The target is HPr kinase from Alphaproteobacteria, or possibly one domain of it, and the binder is an antibody Fv. The site is mostly helical, with a hydrophobic patch bordered by charged side chains and loops. Every structure here is computed, and every effect on binding is a prediction rather than a measurement.

Target sequence: MNEFQANGGSNGSHNGGAGNGADGGDGALRRELQIVNKRGLHARASAKFVMLAETFEADITVSRCGETVGGTSIMGLMMLAAAPGTSIEIAASGPQAQEAMEALSALVADRFGEGE

Starting design: VH: EVKLHQSGAELVNPGASVKISCKAPGYTSKNPYIEWVKQRPGHGLEWIGEIDPEDGETNYNEKFKDKATFTADTSSNTAYMQLSSLTSDDSAVYYCAKRPLDYWGQGTTVTVSS VL: DIELTQSPSSMYASLGERVTITCKASQDVSVFFNWFQQKPGKSPKTLIYHARLLQDGVPSRFSGSGSGQDYSLIISSLEFEDMGIYYCLQYDELPYTFGGGTKLELK

Co-folded model of the target and the binder:
Amino acid sequence: MNEFQANGGSNGSHNGGAGNGADGGDGALRRELQIVNKRGLHARASAKFVMLAETFEADITVSRCGETVGGTSIMGLMMLAAAPGTSIEIAASGPQAQEAMEALSALVADRFGEGE
Amino acid sequence: EVKLHQSGAELVNPGASVKISCKAPGYTSKNPYIEWVKQRPGHGLEWIGEIDPEDGETNYNEKFKDKATFTADTSSNTAYMQLSSLTSDDSAVYYCAKRPLDYWGQGTTVTVSS
Amino acid sequence: DIELTQSPSSMYASLGERVTITCKASQDVSVFFNWFQQKPGKSPKTLIYHARLLQDGVPSRFSGSGSGQDYSLIISSLEFEDMGIYYCLQYDELPYTFGGGTKLELK
């Protein structure tokens, strides 16, 4: 099955089952989330994202415009420059990938706890 | 299942100090902070503060900064809280927990004799 | 400090009843919110973390909901073992703060 596993699938263990890769076929859960808080993915929002991501036994990456950073890197997240109305893609793999995706999706939808 | 184990009950004199230990499992999450909580009858639960055993970073509740001192021994996965200048108001059950208070120790009762 | 107002402070309920306990934060705390159960003489036990995730070993009759400033703990069908005191916690900002507790007793 090598030919179509190279194009991305759900069997996701090519990096040892918990890799940081966003390559296709790694079995990572992926979700596109719209940035809805007024200040976007700035320092405080990035710190909240990292705090939450660090509580899970999961490998988290975040992508925007072809750039991918680690979900536990505050500087990385800020460098994505995700403004309101833009989208990010979150990829999660590992034992708590689903729990992490649900929690991170809720945080983003809740404007990172910023009332605006 | 994560379990934190605390040291046993303490009966101490006013003005003394006590040191409570909290041993976490050998595997730690990416966020290894140990939280400390006080519970007295009629006063509910109060967050005392936290320590990152990896680098010694601490955050104290301002109410407790002159009462509690946190330390940690990374090699044994053990965090410590020292309570100083004990008074009857310090008689309580003290808990440790893993951040974000998702797993708790069994508690340590401190009784300050009056 | 963020203040958590927990309601009710005590209540009676019958076996099989749906129980809802509420907690209101003085500001938006997002997902940084936990629920605990404490039985007499025991340490607190985390039921719900990150506002709505069920902790390992906790029966599925427990659930958490809410966002922003308003949070609820729900027991879909009360069982005898659910008697005890329930606390909420925010960990959005330091110092972390707890609600005053809700004592749940059998009717």

Numbering runs sequentially along each chain. At the start, light-chain V31, F32, H50, Y91 and L53 cover target M51, L52, F56, A106 and L107. Around them, light-chain S30 hydrogen-bonds to target D110, H50 hydrogen-bonds to target T55, and D92 and E93 pair with the target's basic R44 and K48. Heavy-chain P100 rests on target T55, while heavy-chain N31 and K30 reach target E54, A58 and D59.

## Trial 1: CDR-L2 and CDR-L3

Light-chain L53F and E93K together are predicted to destabilize the complex severely. L53 lies against target F56 and E99, and E93 forms a salt bridge with target R44. The variant has no reliable pose, so explanations are inferences: lysine would put a positive charge beside arginine, and phenylalanine may be too bulky for the leucine's place. The starting design remains the working design.

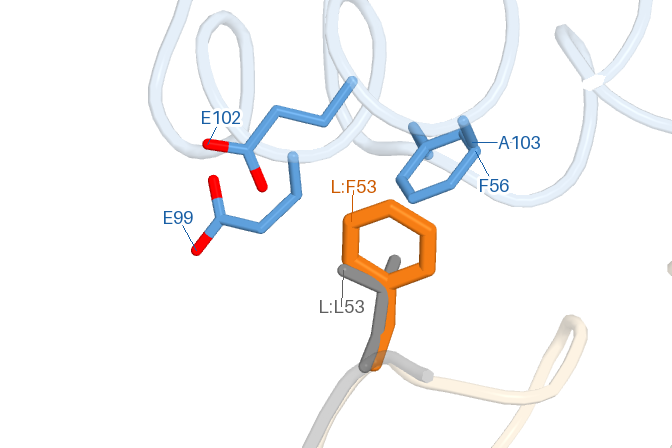
Light-chain L53F near target F56, E99, E102 and A103, with the old side chain gray, the new one orange and target residues blue. Throughout, dashed lines are the polar contacts of just the one model drawn; a bond that most other predictions lack is treated as absent in the text.

## Trial 2: CDR-H3

For heavy-chain R99Y, the prediction is strong destabilization. The arginine only grazes target M51, and the tyrosine variant cannot be placed with confidence. Losing so slight a contact does not explain so large an effect. The mutation is not kept.

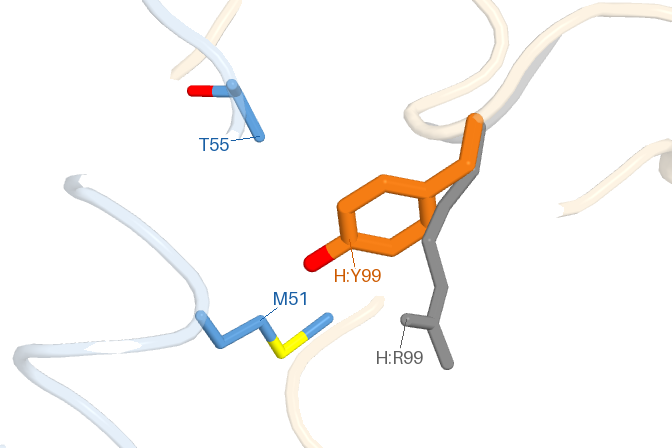
Heavy-chain R99Y laid onto the earlier pose, with target M51 and T55.

## Trial 3: CDR-H1 and CDR-L1

Heavy-chain K30Y with light-chain S30G is predicted to destabilize the complex. The lysine makes a salt bridge with target D59 and a hydrogen bond to the backbone of target A58, while the serine hydrogen-bonds to target D110. No dependable pose emerges, but tyrosine lacks the charge and glycine the hydroxyl, so polar links at both ends of the site are probably lost. Both mutations are dropped.

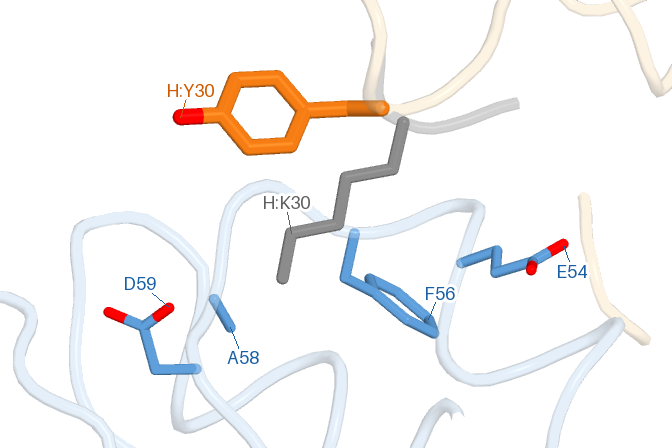
Heavy-chain K30Y laid onto the earlier pose, near target E54, F56, A58 and D59.

## Trial 4: CDR-H1 and CDR-L2

The pair heavy-chain Y33Q and light-chain R52L is predicted to stabilize the complex. Heavy-chain position 33 makes no lasting target contact either way. Light-chain R52 merely brushes target A106, whereas the leucine settles against target E102. A glutamate's methylene groups offer a nonpolar surface, and leucine may use it better than a long, flexible arginine that forms no salt bridge here. The two effects cannot be separated, and both mutations enter the working design.

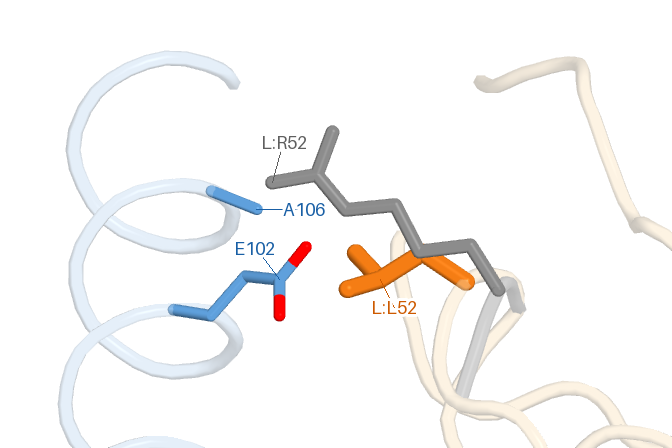
Light-chain R52L beside target E102 and A106.

## Trial 5: CDR-H3

Heavy-chain R99Y, made on the updated working design, is predicted to stabilize the complex. In place of arginine's glancing contact with target M51, the tyrosine packs against target T55, where a ring can cover the threonine's methyl group. Meanwhile, light-chain F32 leaves target M51, and light-chain D92 loses a backbone hydrogen bond to target K48.

The mutation is carried forward. Its reversal since trial 2 suggests a dependence on heavy-chain Y33Q, light-chain R52L or both, though the contacts do not show how.

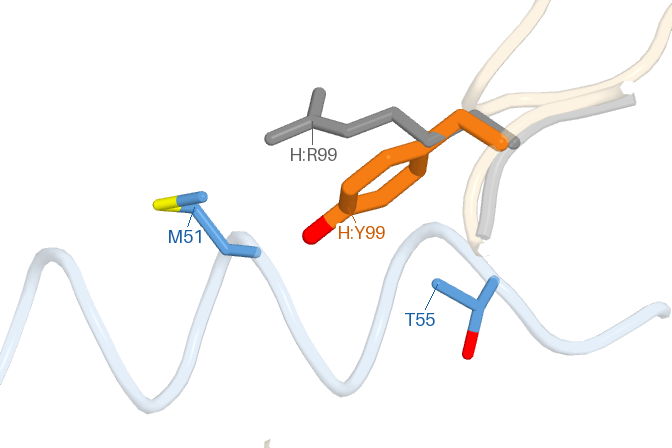
Heavy-chain R99Y beside target M51 and T55.

## Trial 6: CDR-H2 and CDR-L2

Combining heavy-chain E54K with light-chain L52R gives a predicted destabilization. Heavy-chain position 54 stays clear of the target. Light-chain L52, now only lightly touching target E102 and A106, becomes an arginine that grazes A106 alone, and neighboring light-chain L53 loses its contact with target E99. Again arginine finds no salt bridge among these glutamates, and poorer packing may account for the result. The working design stands.

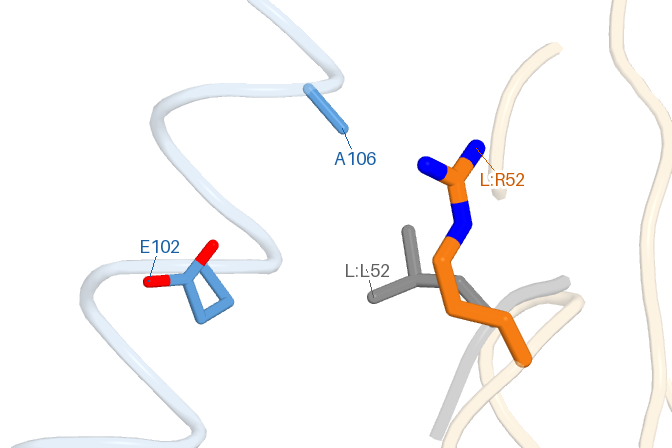
Light-chain L52R beside target E102 and A106.

## Trial 7: CDR-H3 and CDR-L3

With heavy-chain L101F and light-chain L94Y, the complex is predicted to be stabilized. Neither position contacts the target steadily, before or after. The pose shifts, however: heavy-chain S29 gains a hydrogen bond to target E57, and heavy-chain K30 loses a contact with target E54. The rings may act indirectly, by adjusting how the antibody's loops sit together. Both join the working design.

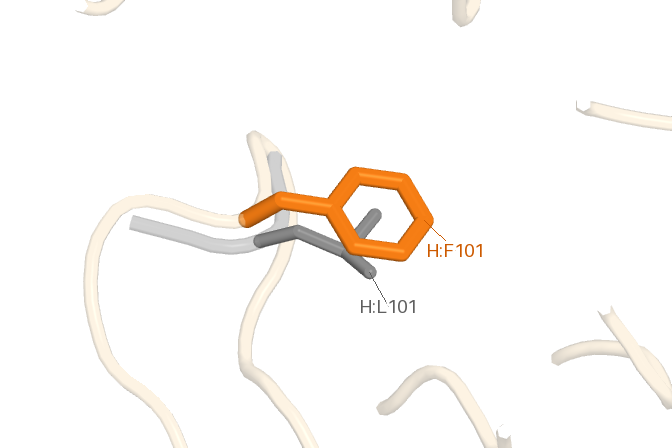
Heavy-chain L101F, with no target residue close enough to draw.

## Trial 8: CDR-H3 and CDR-L1

Heavy-chain Y99W plus light-chain S30R is predicted to destabilize the complex. In the resulting pose, which is a different one, tryptophan lies against target R44, A47, K48 and M51 instead of the tyrosine's partner, T55. The arginine replaces serine's hydrogen bond to target D110 with a salt bridge and packs against target L107, but it also approaches the positive charge of target K48. That repulsion or the rearrangement may outweigh the added contacts. Neither mutation is retained.

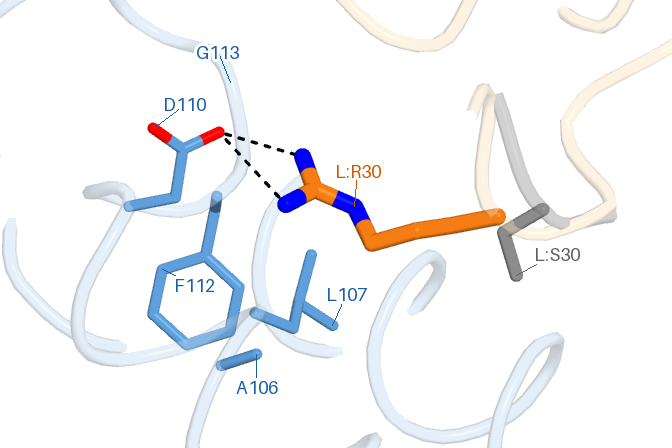
Light-chain S30R, with the old binder laid onto the new pose, near target A106, L107, D110, F112 and G113.

## Trial 9: CDR-H1 and CDR-H2

A large destabilization is predicted for heavy-chain P32G with P53L. Neither proline holds a steady target contact, and the variant's placement is uncertain. Proline restricts the backbone, so replacing two may loosen the loops. The working design keeps both prolines.

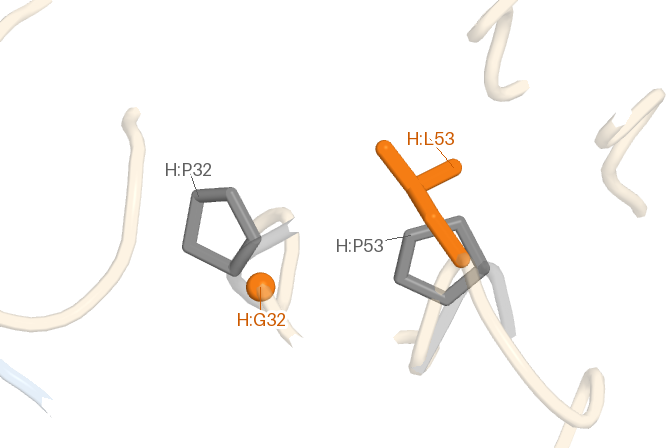
Heavy-chain P32G and P53L laid onto the earlier pose, with no target residue near enough to draw.

## Trial 10: CDR-H1 and CDR-H3

Heavy-chain P32G and D102N are predicted to destabilize the complex. Both positions remain out of steady contact, yet the pose shifts and heavy-chain S29 loses its hydrogen bond to target E57. A more flexible CDR-H1 would fit this and the previous trial, although P32G is not isolated in either. The pair is set aside.

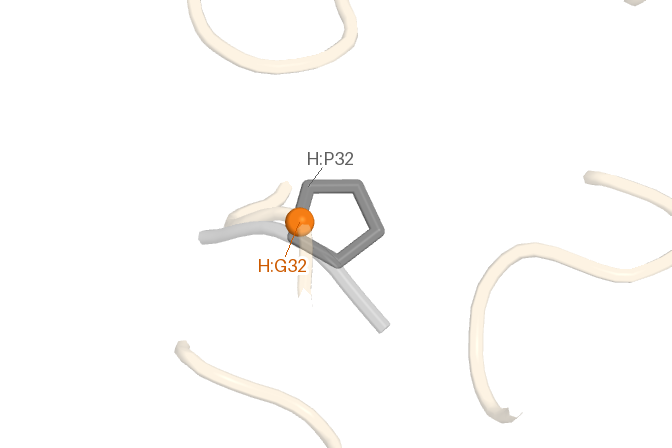
Heavy-chain P32G, with no target residue within drawing range.

## Trial 11: CDR-H2

Heavy-chain E54K alone leaves the predicted stability of the complex essentially unchanged. Neither glutamate nor lysine engages the target, though the pose shifts and heavy-chain Y99 picks up target M51. This points to light-chain L52R as the likelier cause in trial 6, with the caveat that the background has since changed. The working design keeps its glutamate.

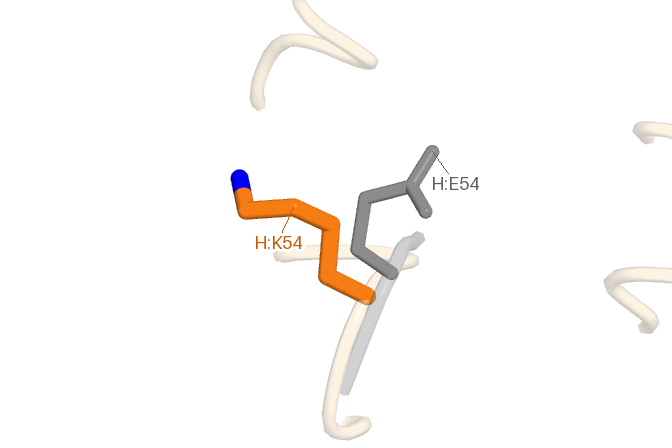
Heavy-chain E54K, too far from the target for any of its residues to be drawn.

## Trial 12: CDR-L1

Light-chain D28F and S30F are predicted to destabilize the complex sharply. D28 sits against target G113, close to the like charge of target D110, and S30 hydrogen-bonds to D110. Removing the repulsion might seem helpful, but phenylalanine cannot replace the hydrogen bond, and two rings may crowd this edge. There is no trustworthy pose to check this against, and both are discarded.

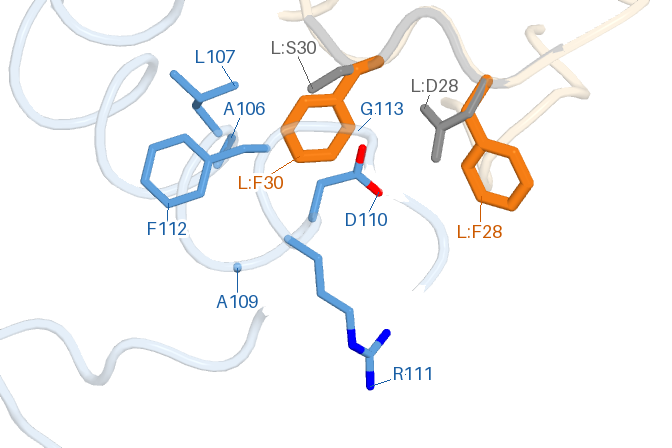
Light-chain S30F and D28F laid onto the earlier pose, near target L107, D110, F112 and G113.

## Trial 13: CDR-L2 and CDR-L3

For light-chain L52Q with Y96L, the complex is predicted to be greatly destabilized. The antibody adopts another pose, in which the glutamine loses leucine's packing against target E102. Light-chain position 96, previously without steady contact, just reaches target R44. The result fits a preference for a nonpolar residue at light-chain position 52, though the lost tyrosine may also have supported the antibody's own structure. Neither is adopted.

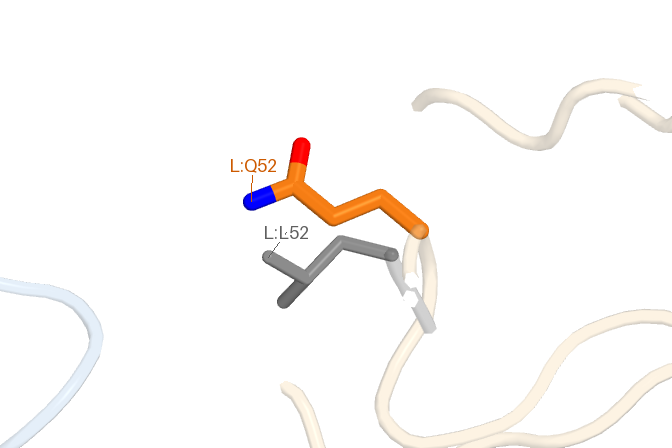
Light-chain L52Q, with the old binder laid onto the new pose and no target residue close enough to draw.

## Trial 14: CDR-H3 and CDR-L1

Heavy-chain P100Y together with light-chain F32W brings a large predicted destabilization. The proline rests on target T55, and the phenylalanine fits against target K48, L52 and L107. The variant yields no convincing pose. Both mutations add bulk where the surfaces already meet, so crowding is plausible, and the working design is unchanged.

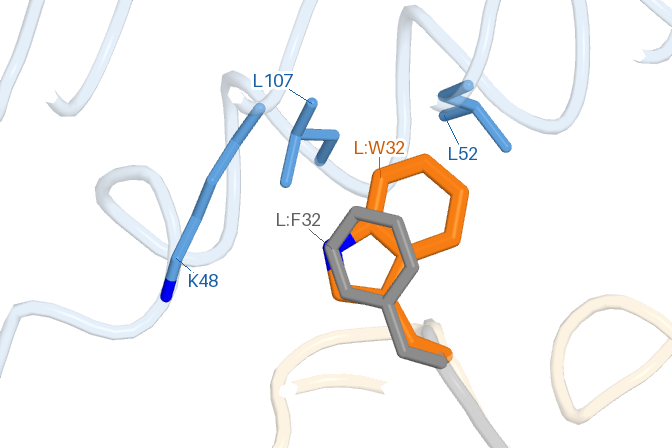
Light-chain F32W laid onto the earlier pose, among target K48, L52 and L107.

## Trial 15: CDR-L2 and CDR-L3

Light-chain L53N and Y96F are predicted to destabilize the complex heavily. L53 contacts target F56 and E99, while Y96 has no steady target partner, and the variant's pose is unresolved. Asparagine is roughly leucine's size but polar, a poorer match for a phenyl ring. With trial 1, this hints that both shape and hydrophobicity matter, though each trial includes a second mutation. Both changes are left behind.

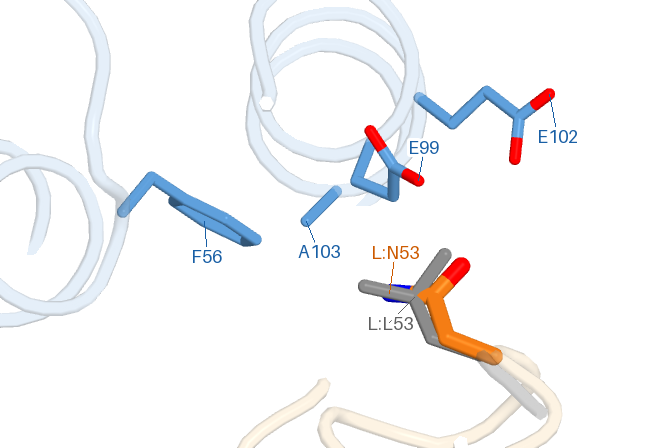
Light-chain L53N laid onto the earlier pose, near target F56, E99, E102 and A103.

## Trial 16: CDR-H3 and CDR-L1

Destabilization is predicted for heavy-chain Y99N with light-chain S30G. Asparagine only skims target T55, where tyrosine packs, and glycine trades the hydrogen bond to target D110 for faint contacts with target F4 and D110.

Elsewhere, light-chain L52 gains target A103, and the backbones of light-chain G64 and D92 hydrogen-bond to target Q5 and K48, respectively. These gains apparently fail to compensate, as heavy-chain S29 also loses target E57, light-chain D28 loses target G113, and light-chain V31 loses target L107. The working design stays as it is.

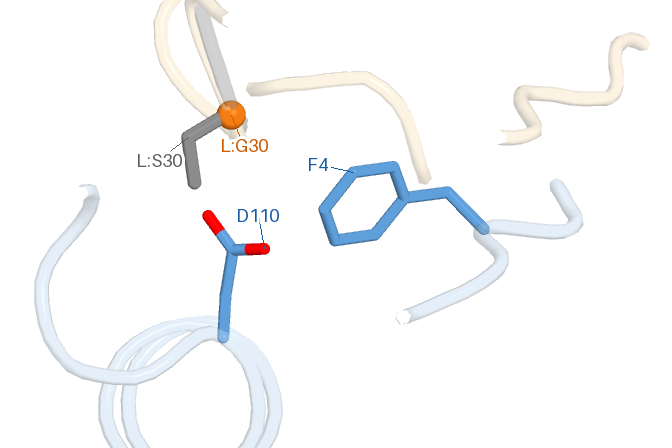
Light-chain S30G, with the old binder laid onto the new pose, near target F4 and D110.

## What the predictions favor

The best design overall is the one from trial 7, carrying heavy-chain Y33Q, R99Y and L101F and light-chain R52L and L94Y. Its modelled interface is confident, and its complex is predicted to be far more stable than the starting one.

Final design: VH: EVKLHQSGAELVNPGASVKISCKAPGYTSKNPQIEWVKQRPGHGLEWIGEIDPEDGETNYNEKFKDKATFTADTSSNTAYMQLSSLTSDDSAVYYCAKYPFDYWGQGTTVTVSS VL: DIELTQSPSSMYASLGERVTITCKASQDVSVFFNWFQQKPGKSPKTLIYHALLLQDGVPSRFSGSGSGQDYSLIISSLEFEDMGIYYCLQYDEYPYTFGGGTKLELK

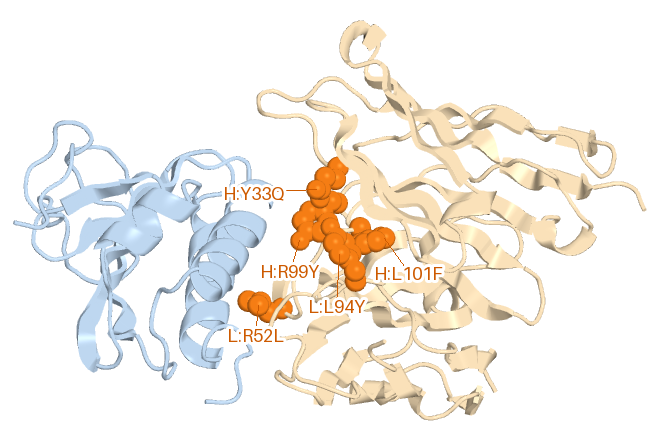
The whole final complex, with the target pale blue, the binder pale orange and side chains that differ from the start as orange spheres.

The predictions favor close-fitting nonpolar residues over the target's hydrophobic patch: light-chain V31 and F32 on target L52 and L107, and leucines at light-chain positions 52 and 53 against target E102, E99 and F56. Target T55 takes a hydrogen bond from light-chain H50 and packing from heavy-chain P100 and Y99, the tyrosine helping only in a suitable background.

At the rim, they favor acidic light-chain D92 and E93 opposite target K48 and R44, and small hydroxyl side chains: light-chain S30 for target D110, and heavy-chain T28 and S29 for target E57. Positions away from the target also appear to count, including the aromatic pair at heavy-chain 101 and light-chain 94.

Most of the cautions rest on paired mutations and are therefore tentative. The predictions argue against extra bulk at light-chain 30, 32 and 53 or heavy-chain 100, polar replacements for the CDR-L2 leucines, positive charge facing target R44 and K48, and loss of the light-chain S30 hydroxyl or the prolines at heavy-chain 32 and 53.